Engineer: What surface does this minibinder cover?

Analyst: A largely helical, methionine-rich face of a DUF2383 domain-containing protein from Eubacteriales. Every structure and binding effect we discuss is a computational prediction, not a measurement.

Engineer: The target sequence is: MQSDNEKMLQEIVQNTEMGKNTLDELMGLTHDQKLKDEMMRQKREYRRINQAAHTALDAIGAQARGQSAANRMSVSMGIRTRTMMDKSTRNLATMLAEGSGQGVLDCKRAEKDYPTASPGAKKLCGELEELQSRAESAWREFI

The 80-residue starting binder is: MDEAERLLREGLAFFADLDDDDDEGGERLQARVSRALASGDILDALIFFLELPAARARRRNPSAEFFLQSGVRALRRRRR

Modelled complex:
Amino acid sequence: MQSDNEKMLQEIVQNTEMGKNTLDELMGLTHDQKLKDEMMRQKREYRRINQAAHTALDAIGAQARGQSAANRMSVSMGIRTRTMMDKSTRNLATMLAEGSGQGVLDCKRAEKDYPTASPGAKKLCGELEELQSRAESAWREFI
Amino acid sequence: MDEAERLLREGLAFFADLDDDDDEGGERLQARVSRALASGDILDALIFFLELPAARARRRNPSAEFFLQSGVRALRRRRR
């Protein structure tokens, strides 16, 4: 019986953790330093929002529940499948742009699904949506 | 091909206890994967396997489904 506020914050934690883990995995696959530099910049942005959501959960006495093991394995399998025969900058950036686009949709869905979340949680959700939108634009410059 | 076989083996080991509850009118996922492996077509086996975690992710983890389907689409393009 979680509140909308807790549900929104947990999704923010899970989605930012997924963004960080995805970037970590892809950094190991490329030798393109400009792409790696952008991956590190985006990872720092995900980390900031992740930490803010953790702090907000702590403040309401809830424990953050990061990505499940099944979710991590599924995402990793998808990434490895997409990239095993094509590790080019174009392919990696295309996948990242598409993933960021999905991230924008996830944020929009969270706002609709959790209408009574606190103003603080809604602010973080909006920050994550904006981050995902900027990330999508940034990745497109590598295509 | 080494990477595809490793990925399939890792996925099967991780999801070993999962049943394909939605396949009542057809054969079980593991039987389909085993048949593709016996034919020597690793990429087909991987495609068939990935359908299980994608189906489980469909309503609960839209991003996980997205990444899995992105992989499946890439494999299918390589087979043409």

What does Leu18→Tyr in the binder do to binding?

Analyst: Nothing notable; predicted binding holds steady. This loop leucine has no stable contact, and tyrosine only grazes target Ala70, probably too little to matter. The starting design remains the incumbent, our best so far.

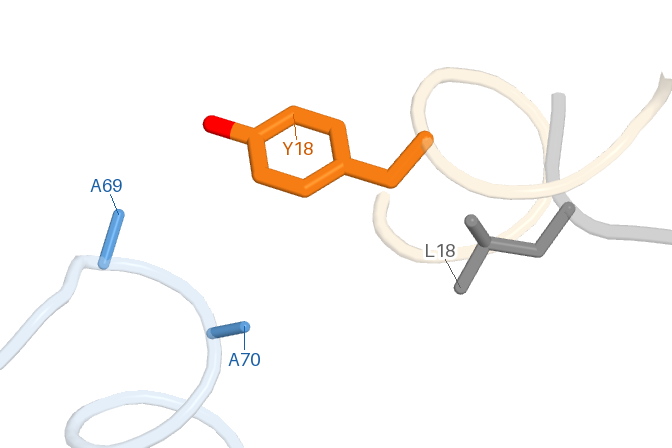
Leu18→Tyr near target Ala69 and Ala70, with the old side chain in gray laid onto the new pose, the new one in orange and target residues in blue. Throughout, dashed lines are the polar contacts of just the one model drawn; a bond that most other predictions lack is treated as absent in the text.

Engineer: Would Phe66→Ile strengthen the binder's grip?

Analyst: No, it weakens the modelled grip. On binder helix 4, phenylalanine rests against target Glu98 and Gly99. Isoleucine trades Gly99 for Gln102, and binder Asn61 loses its hydrogen bond to target Asn71. A flat ring may cover the surface at glycine better than a branched chain.

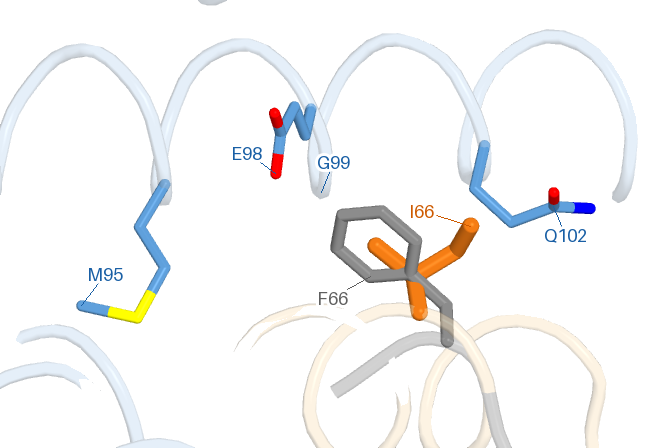
Phe66→Ile with target Met95, Glu98, Gly99 and Gln102.

Engineer: Is Gly11→Lys + Leu50→Phe an upgrade?

Analyst: No, a large predicted downgrade. In the incumbent, Gly11 on helix 1 skims target Met73 and Met77, while Leu50 on helix 3 meets target Met77 and Thr81. The changed binder cannot be placed reliably. Crowding is plausible, but neither change can be blamed individually.

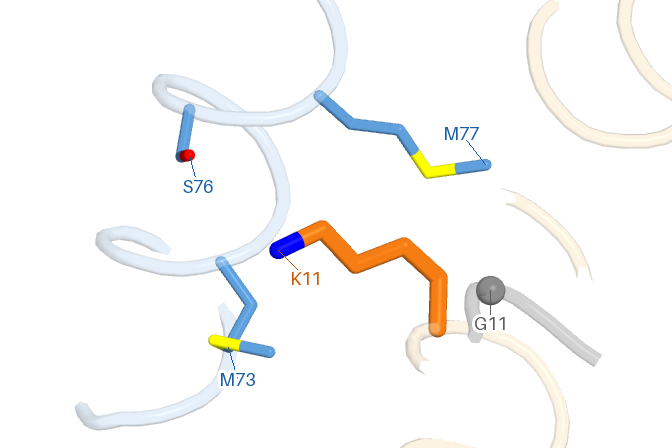
Gly11→Lys with target Met73, Ser76 and Met77.

Engineer: Describe the binding consequence of Leu7→Phe + Phe67→Glu.

Analyst: Decline, predicted to be steep. Binder Leu7 on helix 1 ordinarily touches target Met77, Arg80 and Thr81, and Phe67 on helix 4 nestles among target Val75, Ile79 and Met95. With both changed, no dependable pose emerges. Burying glutamate's charge in that oily patch is probably costly, though bulk at position 7 may contribute.

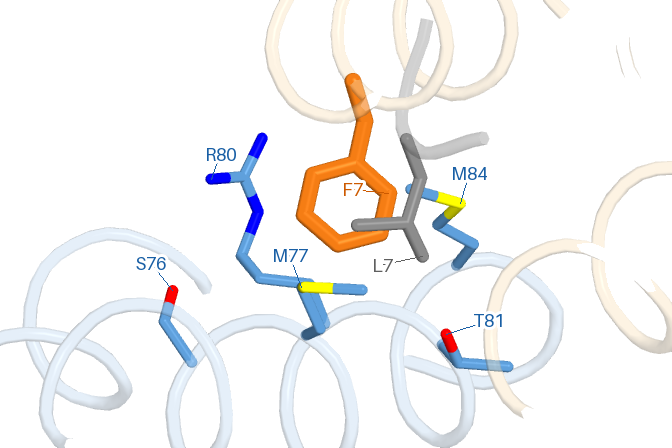
Leu7→Phe with target Met77, Arg80, Thr81 and Met84.

Engineer: What does Gly71→Met do to binding?

Analyst: It greatly weakens computed binding. This helix 4 glycine lies lightly against target Gly78, Thr81 and Arg82. Methionine presses on target Gly78, Arg82 and Met95, but binder Asn61 loses its hydrogen bond and Phe66 its packing. The added side chain may wedge the helices apart.

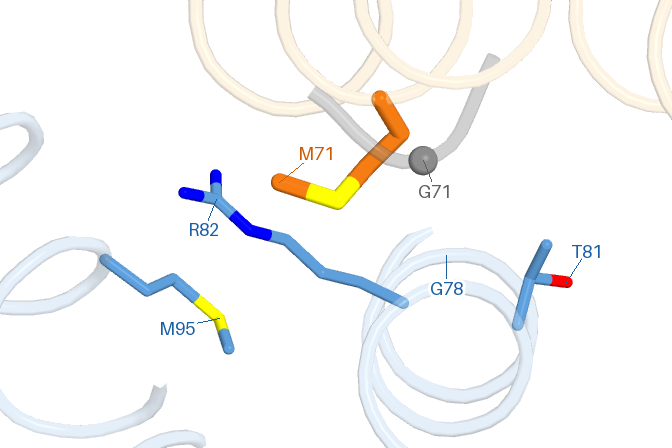
Gly71→Met with target Gly78, Thr81, Arg82 and Met95.

Engineer: Would Leu7→Asp strengthen the grip?

Analyst: No, the expected grip is far weaker. Where leucine fits against target Met77, Arg80 and Thr81, aspartate leaves the binder without a convincing placement. Despite the nearby arginine, this spot appears to need nonpolar packing more than a negative charge.

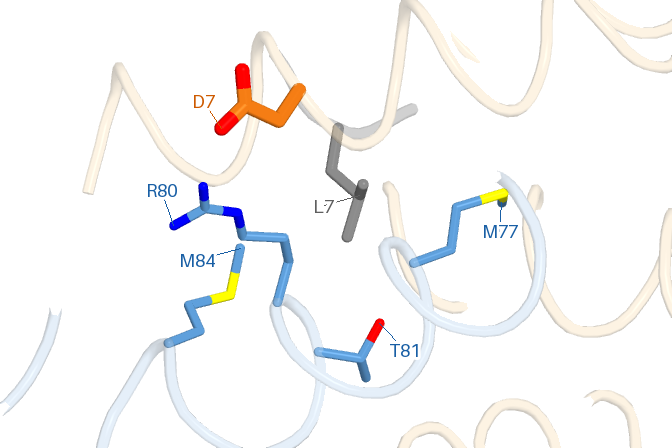
Leu7→Asp with target Met77, Arg80, Thr81 and Met84.

Engineer: Is Arg78→Ala an upgrade?

Analyst: Yes, a predicted upgrade, and it becomes the incumbent. Near the end of helix 4, either side chain touches Met85 in a target loop, and binder Asn61 now also nestles against target Asn71. Alanine may keep the useful contact without the cost of confining a long, charged chain.

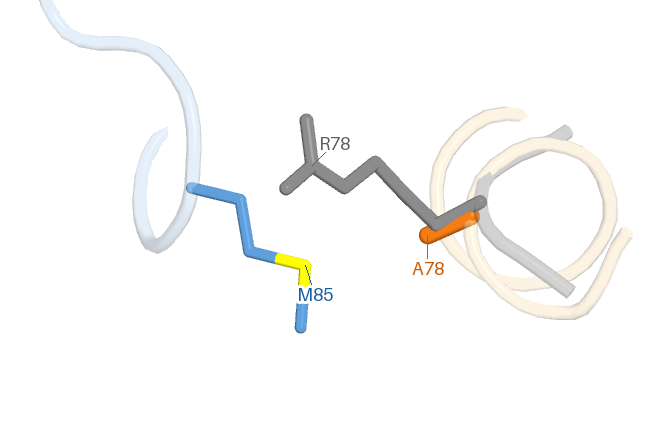
Arg78→Ala with target Met85.

Engineer: Give me a verdict on Phe14→Ile + Phe67→Val.

Analyst: Decline, and a large one in the predictions. On helix 1, position 14 keeps target Met73 but lets go of Ala69 and Ala70. Position 67 leaves target Val75, Ile79 and Met95 for Met18 and Gly78. Both replacements are hydrophobic, so size and shape probably matter, though their effects cannot be separated.

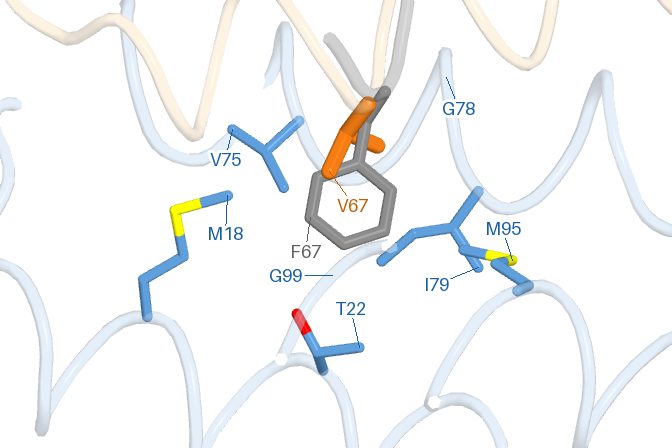
Phe67→Val with target Met18, Val75, Gly78, Ile79 and Met95.

Engineer: What does Leu75→Phe do to binding?

Analyst: It sharply weakens predicted binding. This helix 4 position still meets target Thr81, but helix 1 contacts rearrange. Binder Leu7 exchanges target Met77 and Thr81 for Met84, and binder Glu10 loses its salt bridge to target Arg80. The ring may displace that helix, outweighing new packing by binder Phe15.

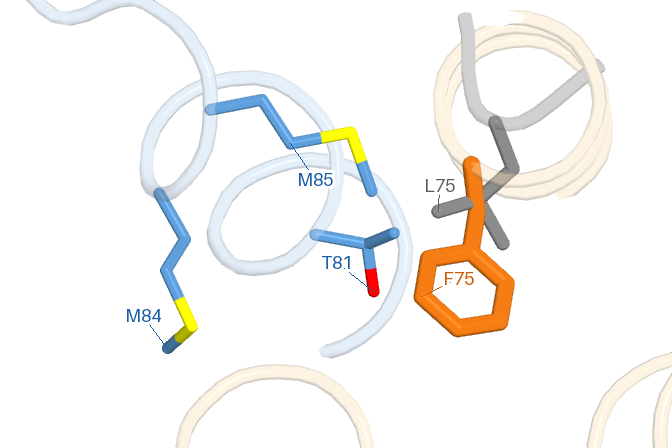
Leu75→Phe with target Thr81, Met84 and Met85.

Engineer: Would Asn61→Ser tighten the grip?

Analyst: No, modelled binding stays roughly where it is. The loop asparagine leans on target Asn71, whereas serine hydrogen-bonds to it, and binder Pro62 reaches target Arg109. Either small polar residue seems adequate, and the incumbent keeps asparagine.

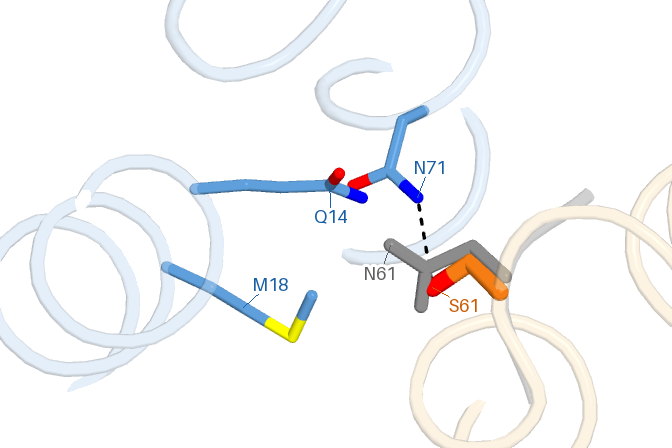
Asn61→Ser with target Gln14, Met18 and Asn71.

Engineer: Is Arg56→Leu an upgrade?

Analyst: No, a computed downgrade. The helix 3 arginine only brushes target Ala70, and leucine makes no lasting contact. That small difference does not explain the loss.

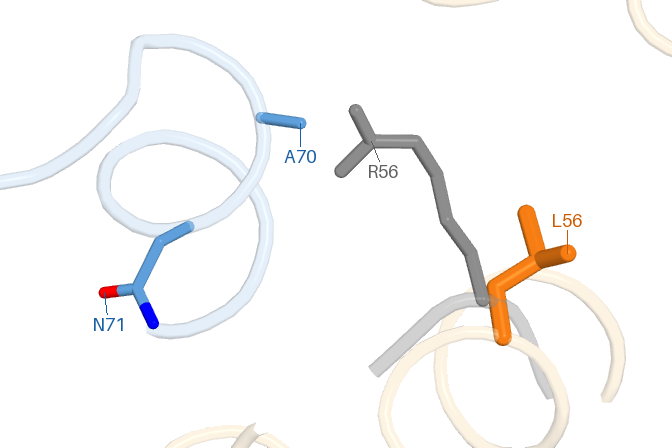
Arg56→Leu with target Ala70 and Asn71.

Engineer: Sum up Leu7→Ile + Pro53→Leu.

Analyst: Improvement, as predicted, so both join the incumbent. Ile7 retains target Met77 and Arg80 but drops Thr81. On helix 3, Pro53 scarcely reaches target Ser74, whereas Leu53 settles against target Met77. Binder Glu3 also gains a salt bridge to target Arg80, and binder Leu75 reaches target Met84. Replacing proline could steady the helix while adding nonpolar contact, but neither change earns the credit alone.

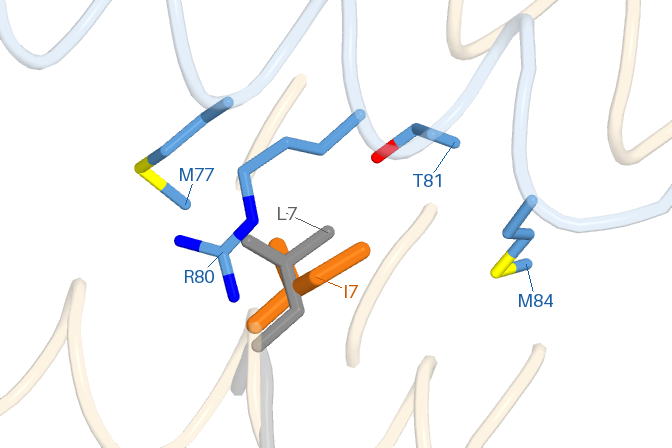
Leu7→Ile with target Met77, Arg80, Thr81 and Met84.

Engineer: What does Ala55→Asn do to binding?

Analyst: It strengthens predicted binding and is carried forward. Neither residue at this helix 3 position touches the target consistently, so the contacts leave the gain unexplained.

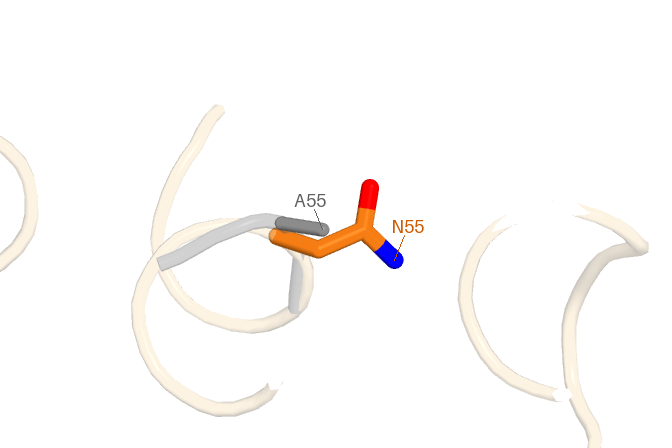
Ala55→Asn, with no target residue close enough to draw.

Engineer: Would Leu46→Ile + Ala78→Arg strengthen the grip?

Analyst: No, the computed grip is much weaker. On helix 3, Leu46 grazes target Met77 and Thr81, while isoleucine bears on Thr81 and Met84; binder Leu50 meanwhile loses target Met77 and Thr81. Position 78 gives up target Met85 and just skims Asp86. Restoring arginine undoes an earlier gain, but disturbed helix 3 packing may also hurt.

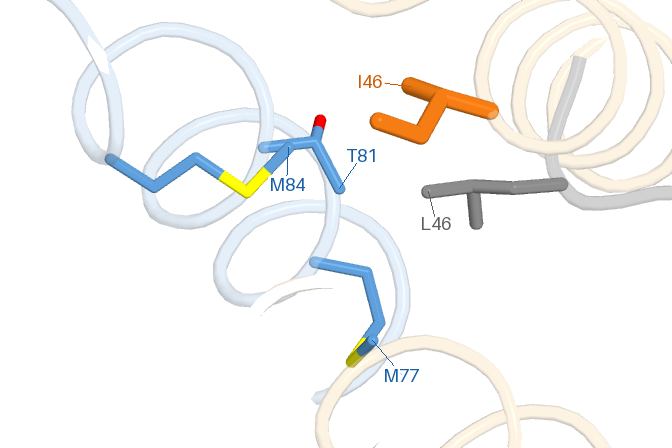
Leu46→Ile with target Met77, Thr81 and Met84.

Engineer: Is Ala64→Val an upgrade?

Analyst: No, more of a sidegrade in the predictions. On helix 4, valine turns alanine's faint contact with target Asn71 and Val75 into closer packing, and binder Phe67 reaches target Met18. Extra contact need not make a better design, and alanine stays.

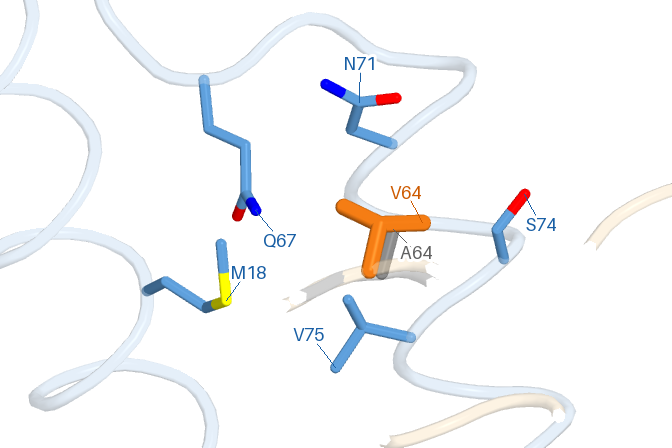
Ala64→Val with target Met18, Asn71, Ser74 and Val75.

Engineer: What is the binding consequence of Asn61→Ser + Ala64→Val?

Analyst: None; expected binding is about level. Val64 again fits more closely than alanine against target Asn71 and Val75. Position 61 swaps its hydrogen bond to target Asn71 for glancing contact with that residue and Met18. Each change is roughly neutral separately too, and the incumbent stands.

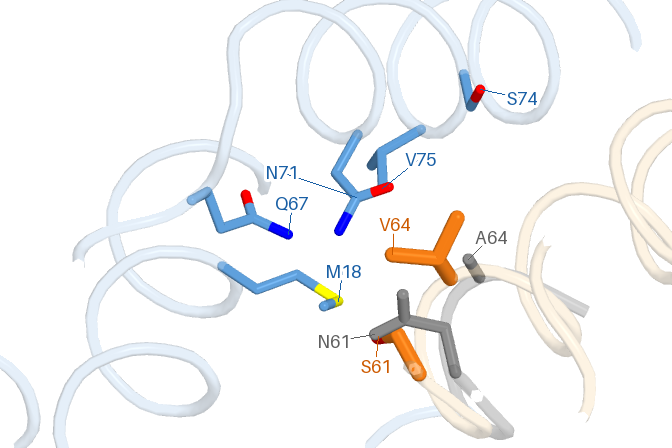
Asn61→Ser + Ala64→Val with target Met18, Gln67, Asn71, Ser74 and Val75.

Engineer: Which design is best overall?

Analyst: The one carrying Leu7→Ile + Pro53→Leu + Ala55→Asn + Arg78→Ala. Its predicted binding is far better than the starting design's, and its interface is modelled with confidence.

Its sequence is: MDEAERILREGLAFFADLDDDDDEGGERLQARVSRALASGDILDALIFFLELLANRARRRNPSAEFFLQSGVRALRRARR

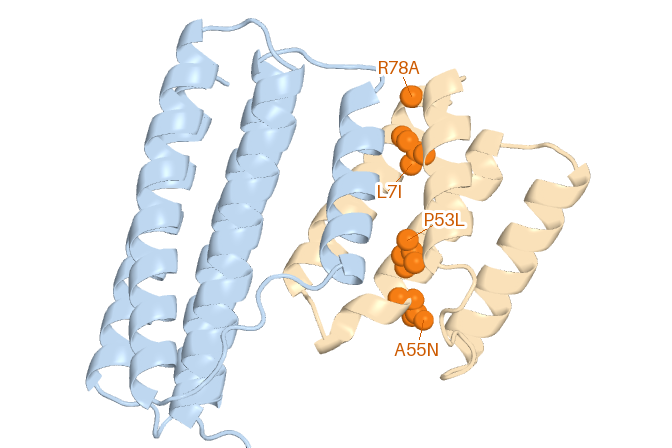
The final complex, with the target in pale blue, the binder in pale orange and side chains that differ from the start as orange spheres.

Engineer: So what does this target want from a binder?

Analyst: The predictions favor closely fitted hydrophobic cover for its methionines. Binder Ile7, Phe49, Leu50 and Leu53 gather around target Met77, and binder Phe14 and Phe15 cover target Ala70 and Met73. On helix 4, the favored residues are aromatic Phe66 over target Glu98 and Gly99, aromatic Phe67 among target Thr22, Val75, Ile79 and Met95, aliphatic Leu75 against target Thr81 and Met84, and small Ala78 beside target Met85.

Polar contacts accompany that packing in the best model. Binder Glu3 and Glu10 pair with target Arg80, while binder Asn61, Ser63 and Ser70 hydrogen-bond to target Asn71, Asp106 and Arg82, respectively. Serine is tolerated at binder position 61 and valine at 64. Binder Asn55 and Arg56 are favored for reasons the contacts do not reveal.

The predictions argue against giving the binder aspartate at 7, isoleucine at 66, methionine in place of Gly71 or phenylalanine at 75. On the less direct evidence of paired changes, they also discourage added bulk at 11 and 50, smaller side chains at 14 and 67, and a negative charge at 67.